Tuning a minibinder against a Mut7-C RNAse domain

The starting design was a 93-residue minibinder, modelled with two helices and the loop between them lying against a Mut7-C RNAse domain-containing protein from Mesoaciditogaceae.

Target: MKRFLCDNTIGKLMKKLRLLGFDAQPFDEYRNNNDRILLTRSREKWQKWPGESFLIVSNNWRDQLKEVERRYSLIQEMRPFTRCVECNTLLADVKAEEVRDRIPERVFLTVKDFKICPNCKRIYWHGTHVENIMKNFEGVFDIDKFREFTKNF

Starting binder: NNPIGFSEDEAREMGDVAEKSDDFDVEADLYLDGVEYAEEQLKKAEGLTEEEREAMERMIEMMREVQNAPESQKREKFAELAQYLLDYVRRNQ

Predicted complex (target, then binder):
Amino acid sequence: MKRFLCDNTIGKLMKKLRLLGFDAQPFDEYRNNNDRILLTRSREKWQKWPGESFLIVSNNWRDQLKEVERRYSLIQEMRPFTRCVECNTLLADVKAEEVRDRIPERVFLTVKDFKICPNCKRIYWHGTHVENIMKNFEGVFDIDKFREFTKNF
Amino acid sequence: NNPIGFSEDEAREMGDVAEKSDDFDVEADLYLDGVEYAEEQLKKAEGLTEEEREAMERMIEMMREVQNAPESQKREKFAELAQYLLDYVRRNQ
Repeated sequence: MKRFLCDNTIGKLMKKLRLLGFDAQPFDEYRNNNDRILLTRSREKWQKWPGESFLIVSNNWRDQLKEVERRYSLIQEMRPFTRCVECNTLLADVKAEEVRDRIPERVFLTVKDFKICPNCKRIYWHGTHVENIMKNFEGVFDIDKFREFTKNF
Repeated sequence: NNPIGFSEDEAREMGDVAEKSDDFDVEADLYLDGVEYAEEQLKKAEGLTEEEREAMERMIEMMREVQNAPESQKREKFAELAQYLLDYVRRNQ
């Protein structure tokens, strides 16, 4: 699975890559990480990066993600909803009863699959918003590939 | 089928999140990520009635209002968005 570095020009894209299950870390000027693909809107960083880099042109996250998909074929490797968007940590399964006091009562009563970030303890659930998120990605990927992906999701 | 792109269940869940969620900031962002998609759909849209177009524009406006609101107001504005969407869906069933 491809791993990314994202600088502060594309912080929202970084969170979307994490939502799709990709390991995406913020760019750190004091750390060498040449084994990751640098994504940036900065021509200077793009030109000076000694490893693989990609210059992002668009200024909104959907178009940025389309650029990355076109170059790196994310749909072939992505595993949505497996990684914390805030911490970059893989999510763990958690029982609804363990998190009941932190979620809406209707969610507790109707949703059966809950995940938690072991690092920051944020709770994720496969409720209506997962369906809405996948809908938001519909136009990012090739329509036939996306339909095939969603059959198994 | 509906131009705002939210089901009754989604709108109700948004209201529940606004009322009670320790992770409101993360959960609200997941719904608000739809604003760019909605803007893209509005630009491409063909065959929308004027009422449907105005509803999409109003939804987008409200989503941006939540995004731009001071932190102390985000829950209230998100709850207003959730209620607007719920009312719209129920009227057009």

The binder's first helix ran past the target's Arg106, Trp125, Thr128 and Lys135. Its connecting loop met Arg102 and the strand around Ile123, and its second helix crossed His129, Ile133 and Leu19, with acidic side chains reaching Arg122, Lys12, Lys16 and Arg62. Every structure and binding outcome here was computed rather than measured. Each design was made from the running best and compared with it.

Following D23S, the complex showed improved predicted binding. In the binder's loop, Asp23 had formed a salt bridge with the target's Arg102 and rested against Arg122. Serine gave these up, kept the hydrogen bond to the Ile123 backbone and settled against Tyr124. A small polar residue may fit more comfortably along this strand. The design became the running best.

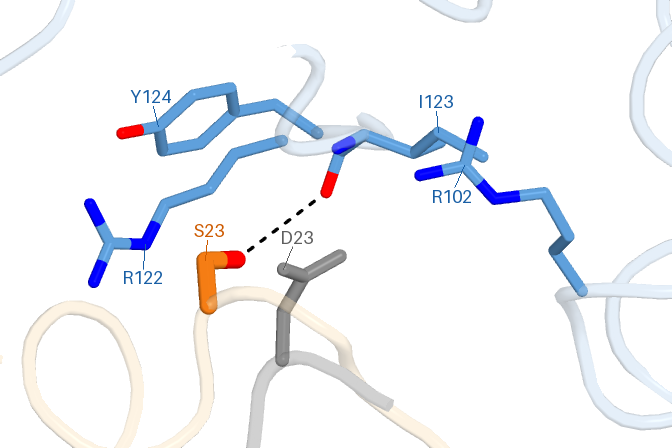
D23S beside the target's Arg102, Arg122, Ile123 and Tyr124, with the old side chain gray, the new one orange and target residues blue. The close-ups each come from a single predicted structure, whose polar contacts are dashed; some don't hold up in repeat predictions, and the text doesn't count them.

In silico, E13P should lower affinity sharply. Glu13, in the binder's first helix, had hydrogen-bonded to the target's Gly127 and Thr128, whereas the proline design could not be placed reliably. Proline lacks a backbone amide hydrogen and may have distorted the helix.

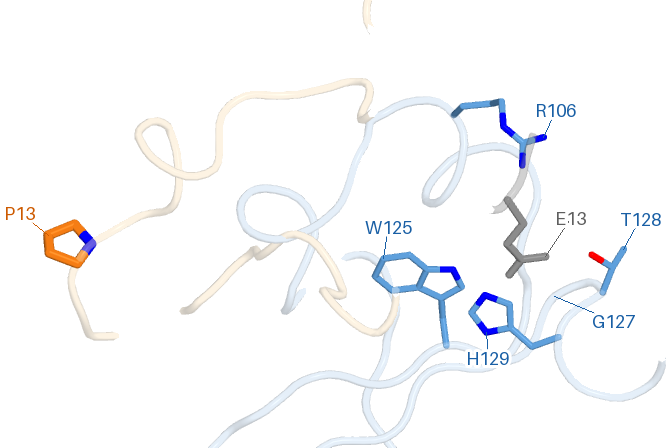
E13P laid onto the earlier pose, near the target's Trp125, Gly127 and Thr128.

Per the model, D16K probably impairs recognition severely. A turn further along that helix, Asp16 had paired with the target's Arg106 and touched Val107. With lysine, no dependable binding arrangement emerged, plausibly because a long, positive side chain now faced the arginine.

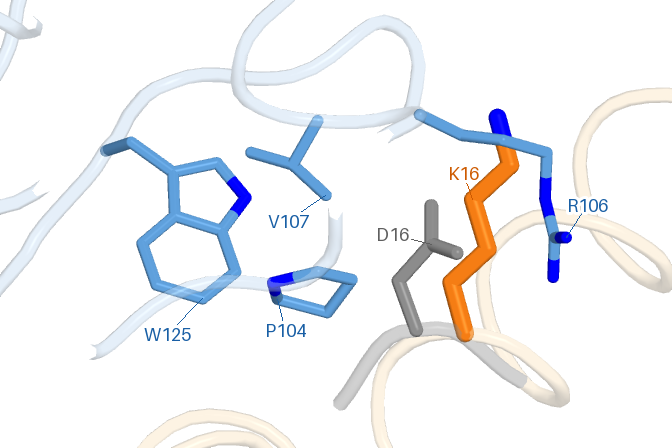
D16K near the target's Pro104, Arg106 and Val107.

The takeaway for E13D was that predicted binding improved. The shorter acid lost the hydrogen bond to the target's Gly127 backbone, but stayed bonded to Thr128 and gained a salt bridge with Arg106. The binder's Ser7 and Tyr31 also found hydrogen bonds, to the target's Glu131 and Thr128 respectively. The new charge pairing may have helped, and the mutation was carried forward.

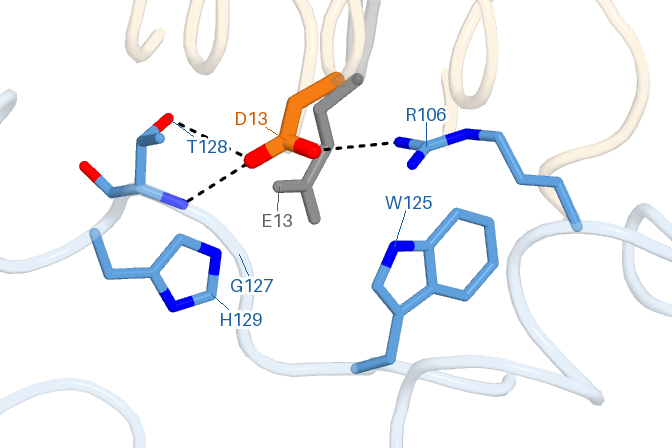
E13D with the target's Arg106, Gly127 and Thr128.

Following D13M+E27W, modelled binding improved. Met13 traded aspartate's polar links to the target's Arg106 and Thr128 for contact with Trp125 and His129. In the binder's second helix, Glu27 had hydrogen-bonded to His129, while Trp27 nestled among the target's Phe81, Tyr124, His129, Val130 and Ile133. The binder's Leu30 and Tyr31 also came against Ile133. Covering this largely nonpolar patch probably paid off, though neither mutation can be credited alone. Both entered the running best.

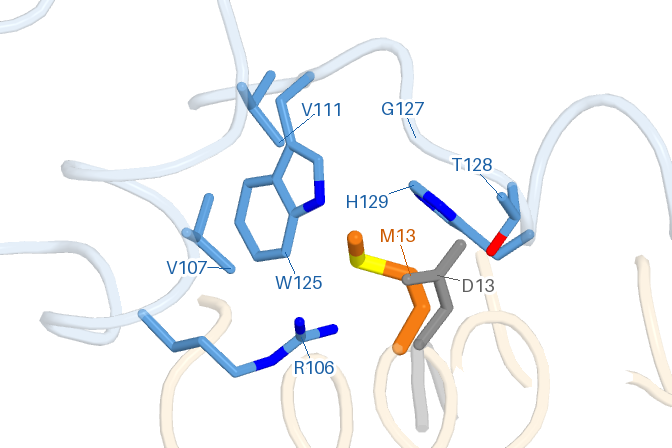
D13M, from D13M+E27W, among the target's Arg106, Trp125, Thr128 and His129.

In silico, D9S should not appreciably alter affinity. Asp9, early in the binder's first helix, had only grazed the target's Arg106 and Thr128. Serine hydrogen-bonded to Thr128 through its backbone, with no evident benefit, and was not kept.

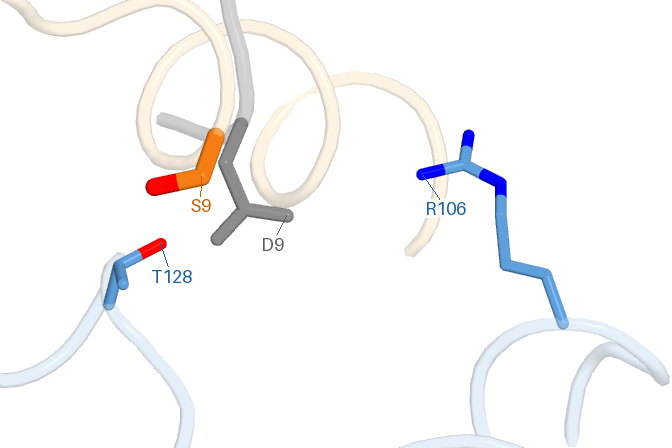
D9S next to the target's Arg106 and Thr128.

Per the model, G34E probably enhances recognition. Gly34, in the binder's second helix, had scarcely reached the target's Asn136. Glutamate lay against that residue, hydrogen-bonded to it and formed a salt bridge with Arg62. Hydrogen bonds from the binder's Leu30 and Tyr37 disappeared, while Tyr31 gained one to the target's Asn132. Glutamate likely filled a polar gap, and it also suits a helix better than glycine. This design became the running best.

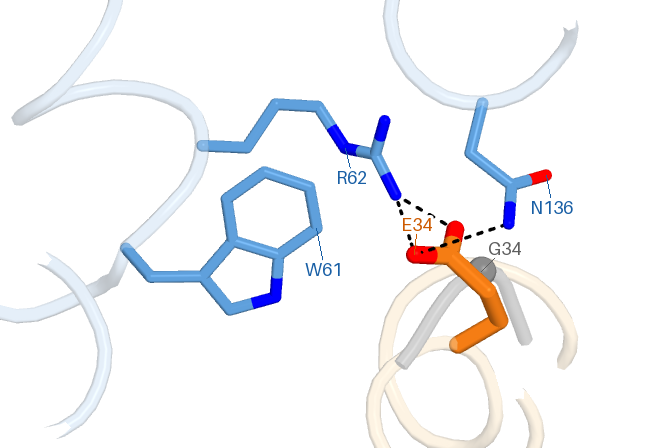
G34E with the target's Trp61, Arg62 and Asn136.

The takeaway for D9S on this new background was that predicted binding held steady. Aspartate and serine made the same backbone hydrogen bond to the target's Thr128, which suggests the side chain mattered little. Asp9 stayed.

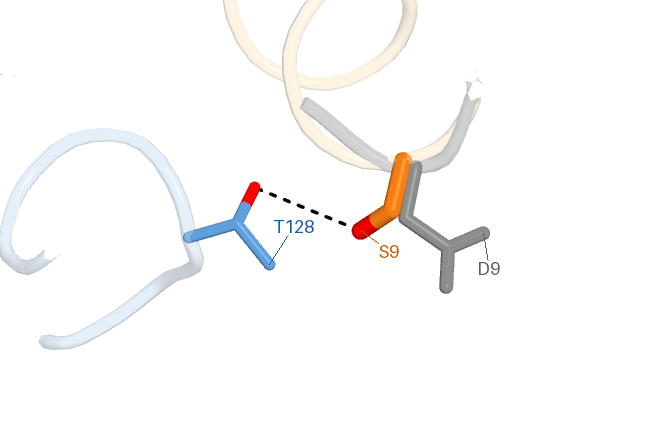
D9S beside the target's Thr128.

Following D29E, computed binding was essentially unchanged. Asp29, in the binder's second helix, had no consistent partner. The longer glutamate reached a salt bridge with the target's Lys15 but also approached the negative Glu86. Attraction and repulsion may have cancelled, and the mutation was left behind.

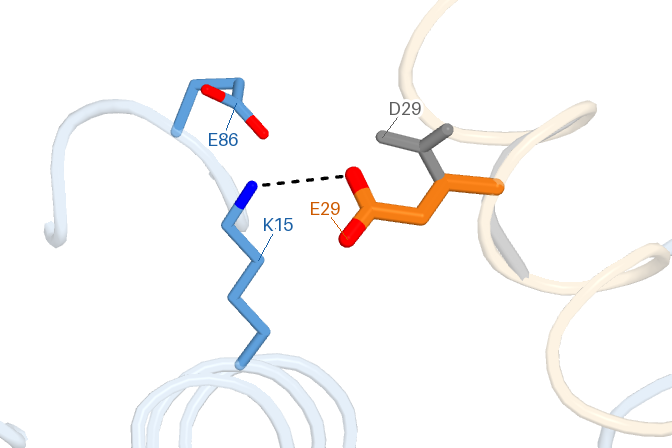
D29E near the target's Lys15 and Glu86.

In silico, K20N should lower affinity substantially. From the binder's loop, Lys20 had stretched along the target's Arg102, Ile103 and Pro104 and hydrogen-bonded to the Asp101 backbone. Asparagine only brushed this stretch. Lysine offers a long hydrocarbon stem with a hydrogen-bond donor at its tip, and asparagine was probably too short to stand in.

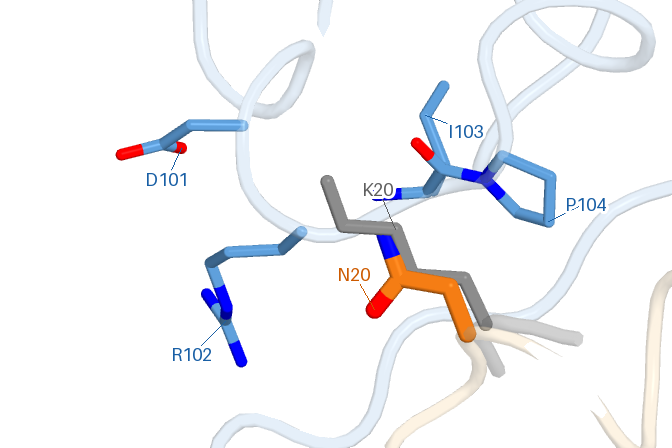
K20N against the target's Asp101, Arg102, Ile103 and Pro104.

Per the model, D16E probably weakens recognition greatly. Glutamate kept the salt bridge with the target's Arg106, but lay against Pro104 and Arg106 instead of Val107. Elsewhere, the binder's Glu10 lost its salt bridge with the target's Lys135. The charge was the same, so the extra length may have nudged the first helix out of position.

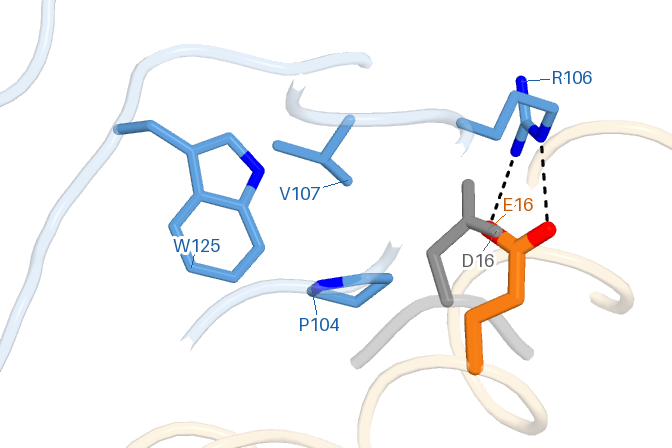
D16E with the target's Pro104, Arg106 and Val107.

The takeaway for D16T was that modelled binding held about steady. Threonine replaced the salt bridge to the target's Arg106 with a hydrogen bond and touched Pro104, while the binder's Glu19 lost its own contact with that proline. Taken with lysine and glutamate, this suggests position 16 needs a short polar partner for the arginine more than a negative charge. The running best retained Asp16.

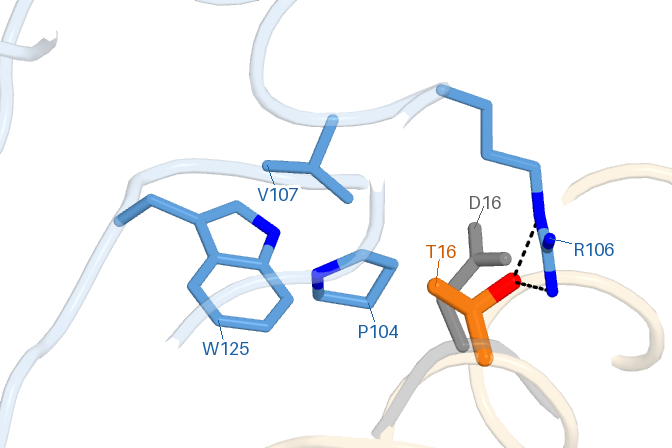
D16T near the target's Pro104, Arg106 and Val107.

Following E10D+D33S, predicted binding was badly impaired. In the binder's first helix, Asp10 still touched the target's Asn132 and bonded to Thr128, but lost glutamate's hydrogen bond to Asn132 and salt bridge with Lys135. In the second helix, Ser33 kept a backbone bond to the target's Trp61, but offered only a hydrogen bond to Lys16 where aspartate had paired with both Lys12 and Lys16. The lost charge pairs are a likely cause, though the blame cannot be divided between the mutations.

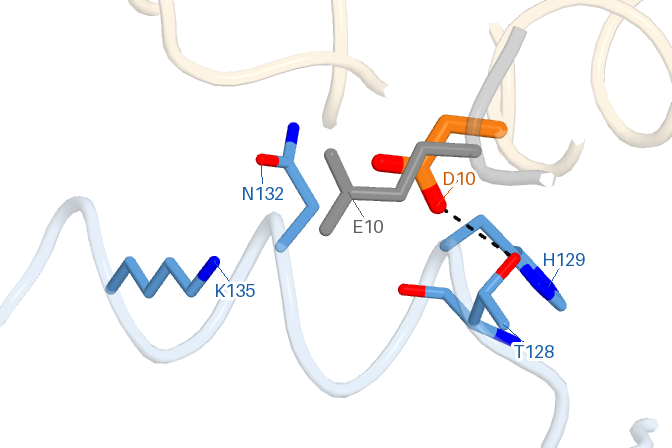
E10D, from E10D+D33S, beside the target's Thr128, Asn132 and Lys135.

In silico, Y31G should reduce affinity by a wide margin. From the binder's second helix, Tyr31 had covered the target's His129, Asn132 and Ile133 and hydrogen-bonded to Asn132. Glycine made no lasting contact. Removing the ring presumably left a hollow beside the binder's Trp27, and may also have loosened the helix.

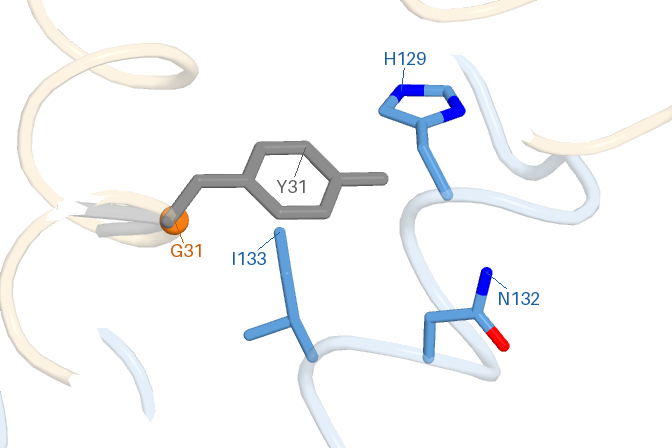
Y31G facing the target's His129, Asn132 and Ile133.

Per the model, M13L probably impairs recognition strongly. The binder's Met13 had spanned the target's Trp125, Gly127 and His129, but leucine reached only His129, and the salt bridge from the binder's Glu10 to the target's Lys135 went too. Glutamate, aspartate and methionine had all reached Gly127, so fit may matter more here than hydrophobicity, with leucine's bulky fork sitting poorly.

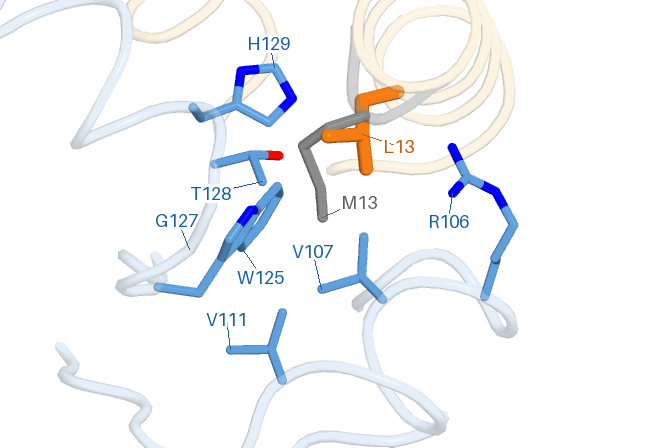
M13L among the target's Trp125, Gly127 and His129.

The takeaway for V17N was that computed binding stayed about level. Val17, in the binder's first helix, had touched the target's His129, and asparagine leaned on Trp125 instead. The position seemed to tolerate a small side chain of either polarity, and valine remained.

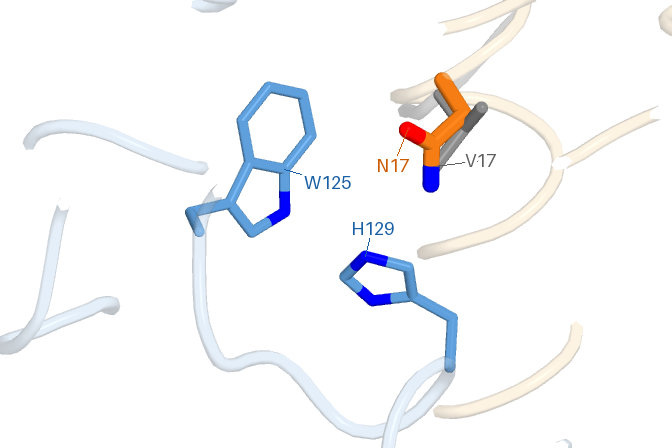
V17N with the target's Trp125 and His129.

Following E10V, the complex showed weaker predicted binding. Valine still touched the target's Asn132, but could neither hydrogen-bond to it nor pair with Lys135. Since aspartate had also missed the lysine, this binder position appears to need both glutamate's charge and its reach.

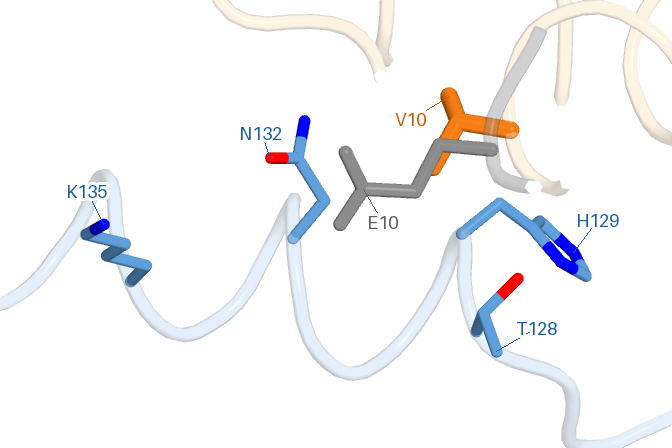
E10V near the target's Asn132 and Lys135.

In silico, E19R should lower affinity steeply. Glu19, at the end of the binder's first helix, had rested on the target's Pro104, and arginine found no stable partner. That loss alone explains little, since D16T shed the same contact without evident cost. A positive charge may be unwelcome near the target's Arg102 and Arg106, although no direct clash appeared.

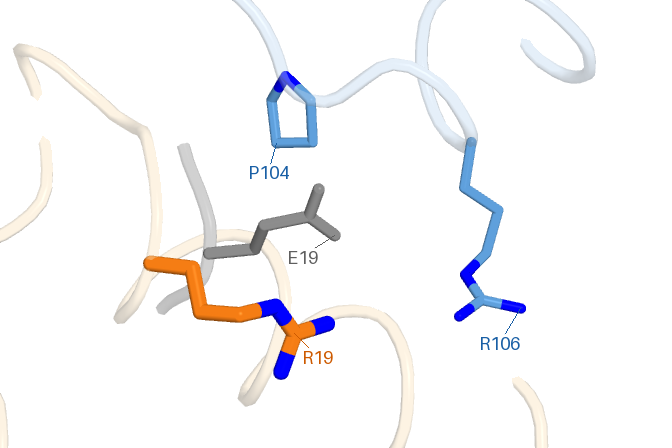
E19R beside the target's Pro104 and Arg106.

The best design overall was the one completed by G34E, carrying E13M+D23S+E27W+G34E relative to the start. Its predicted binding was far better than the starting design's, and its interface was modelled with confidence.

Final binder: NNPIGFSEDEARMMGDVAEKSDSFDVWADLYLDEVEYAEEQLKKAEGLTEEEREAMERMIEMMREVQNAPESQKREKFAELAQYLLDYVRRNQ

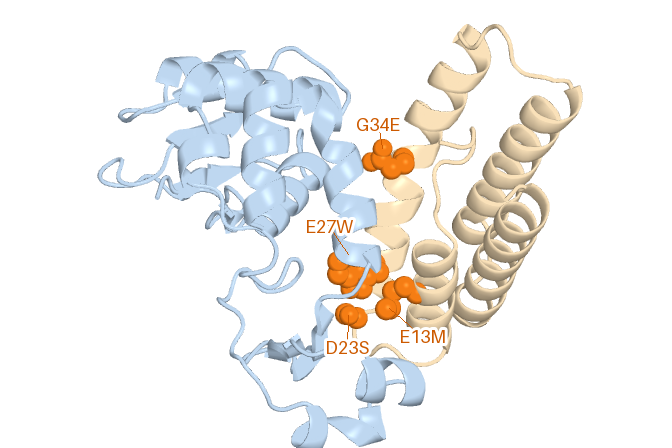
The final complex, with the target pale blue, the binder pale orange and side chains that differ from the start as orange spheres.

For this target, the predictions favor a snug, largely nonpolar center. On the binder, that means tryptophan at 27 among the target's Phe81, Tyr124, Val130 and Ile133, tyrosine at 31 over His129 and Asn132, and flexible methionine at 13 against Trp125 and Gly127. Around it they favor polar side chains of the right length: glutamate at 10 for the target's Lys135, aspartate or threonine at 16 for Arg106, lysine at 20 along Asp101 to Pro104, serine at 23 by Ile123, and glutamate at 34 for Arg62 and Asn136. Aspartate at 33, facing Lys12 and Lys16, also looks worth keeping, though it was never changed alone.

Binder positions 9, 17 and 29 tolerated the substitutions tried. The predictions argue against proline or leucine at 13, a long side chain at 16, arginine at 19, and trimming away the reach of Glu10, Lys20 or Tyr31.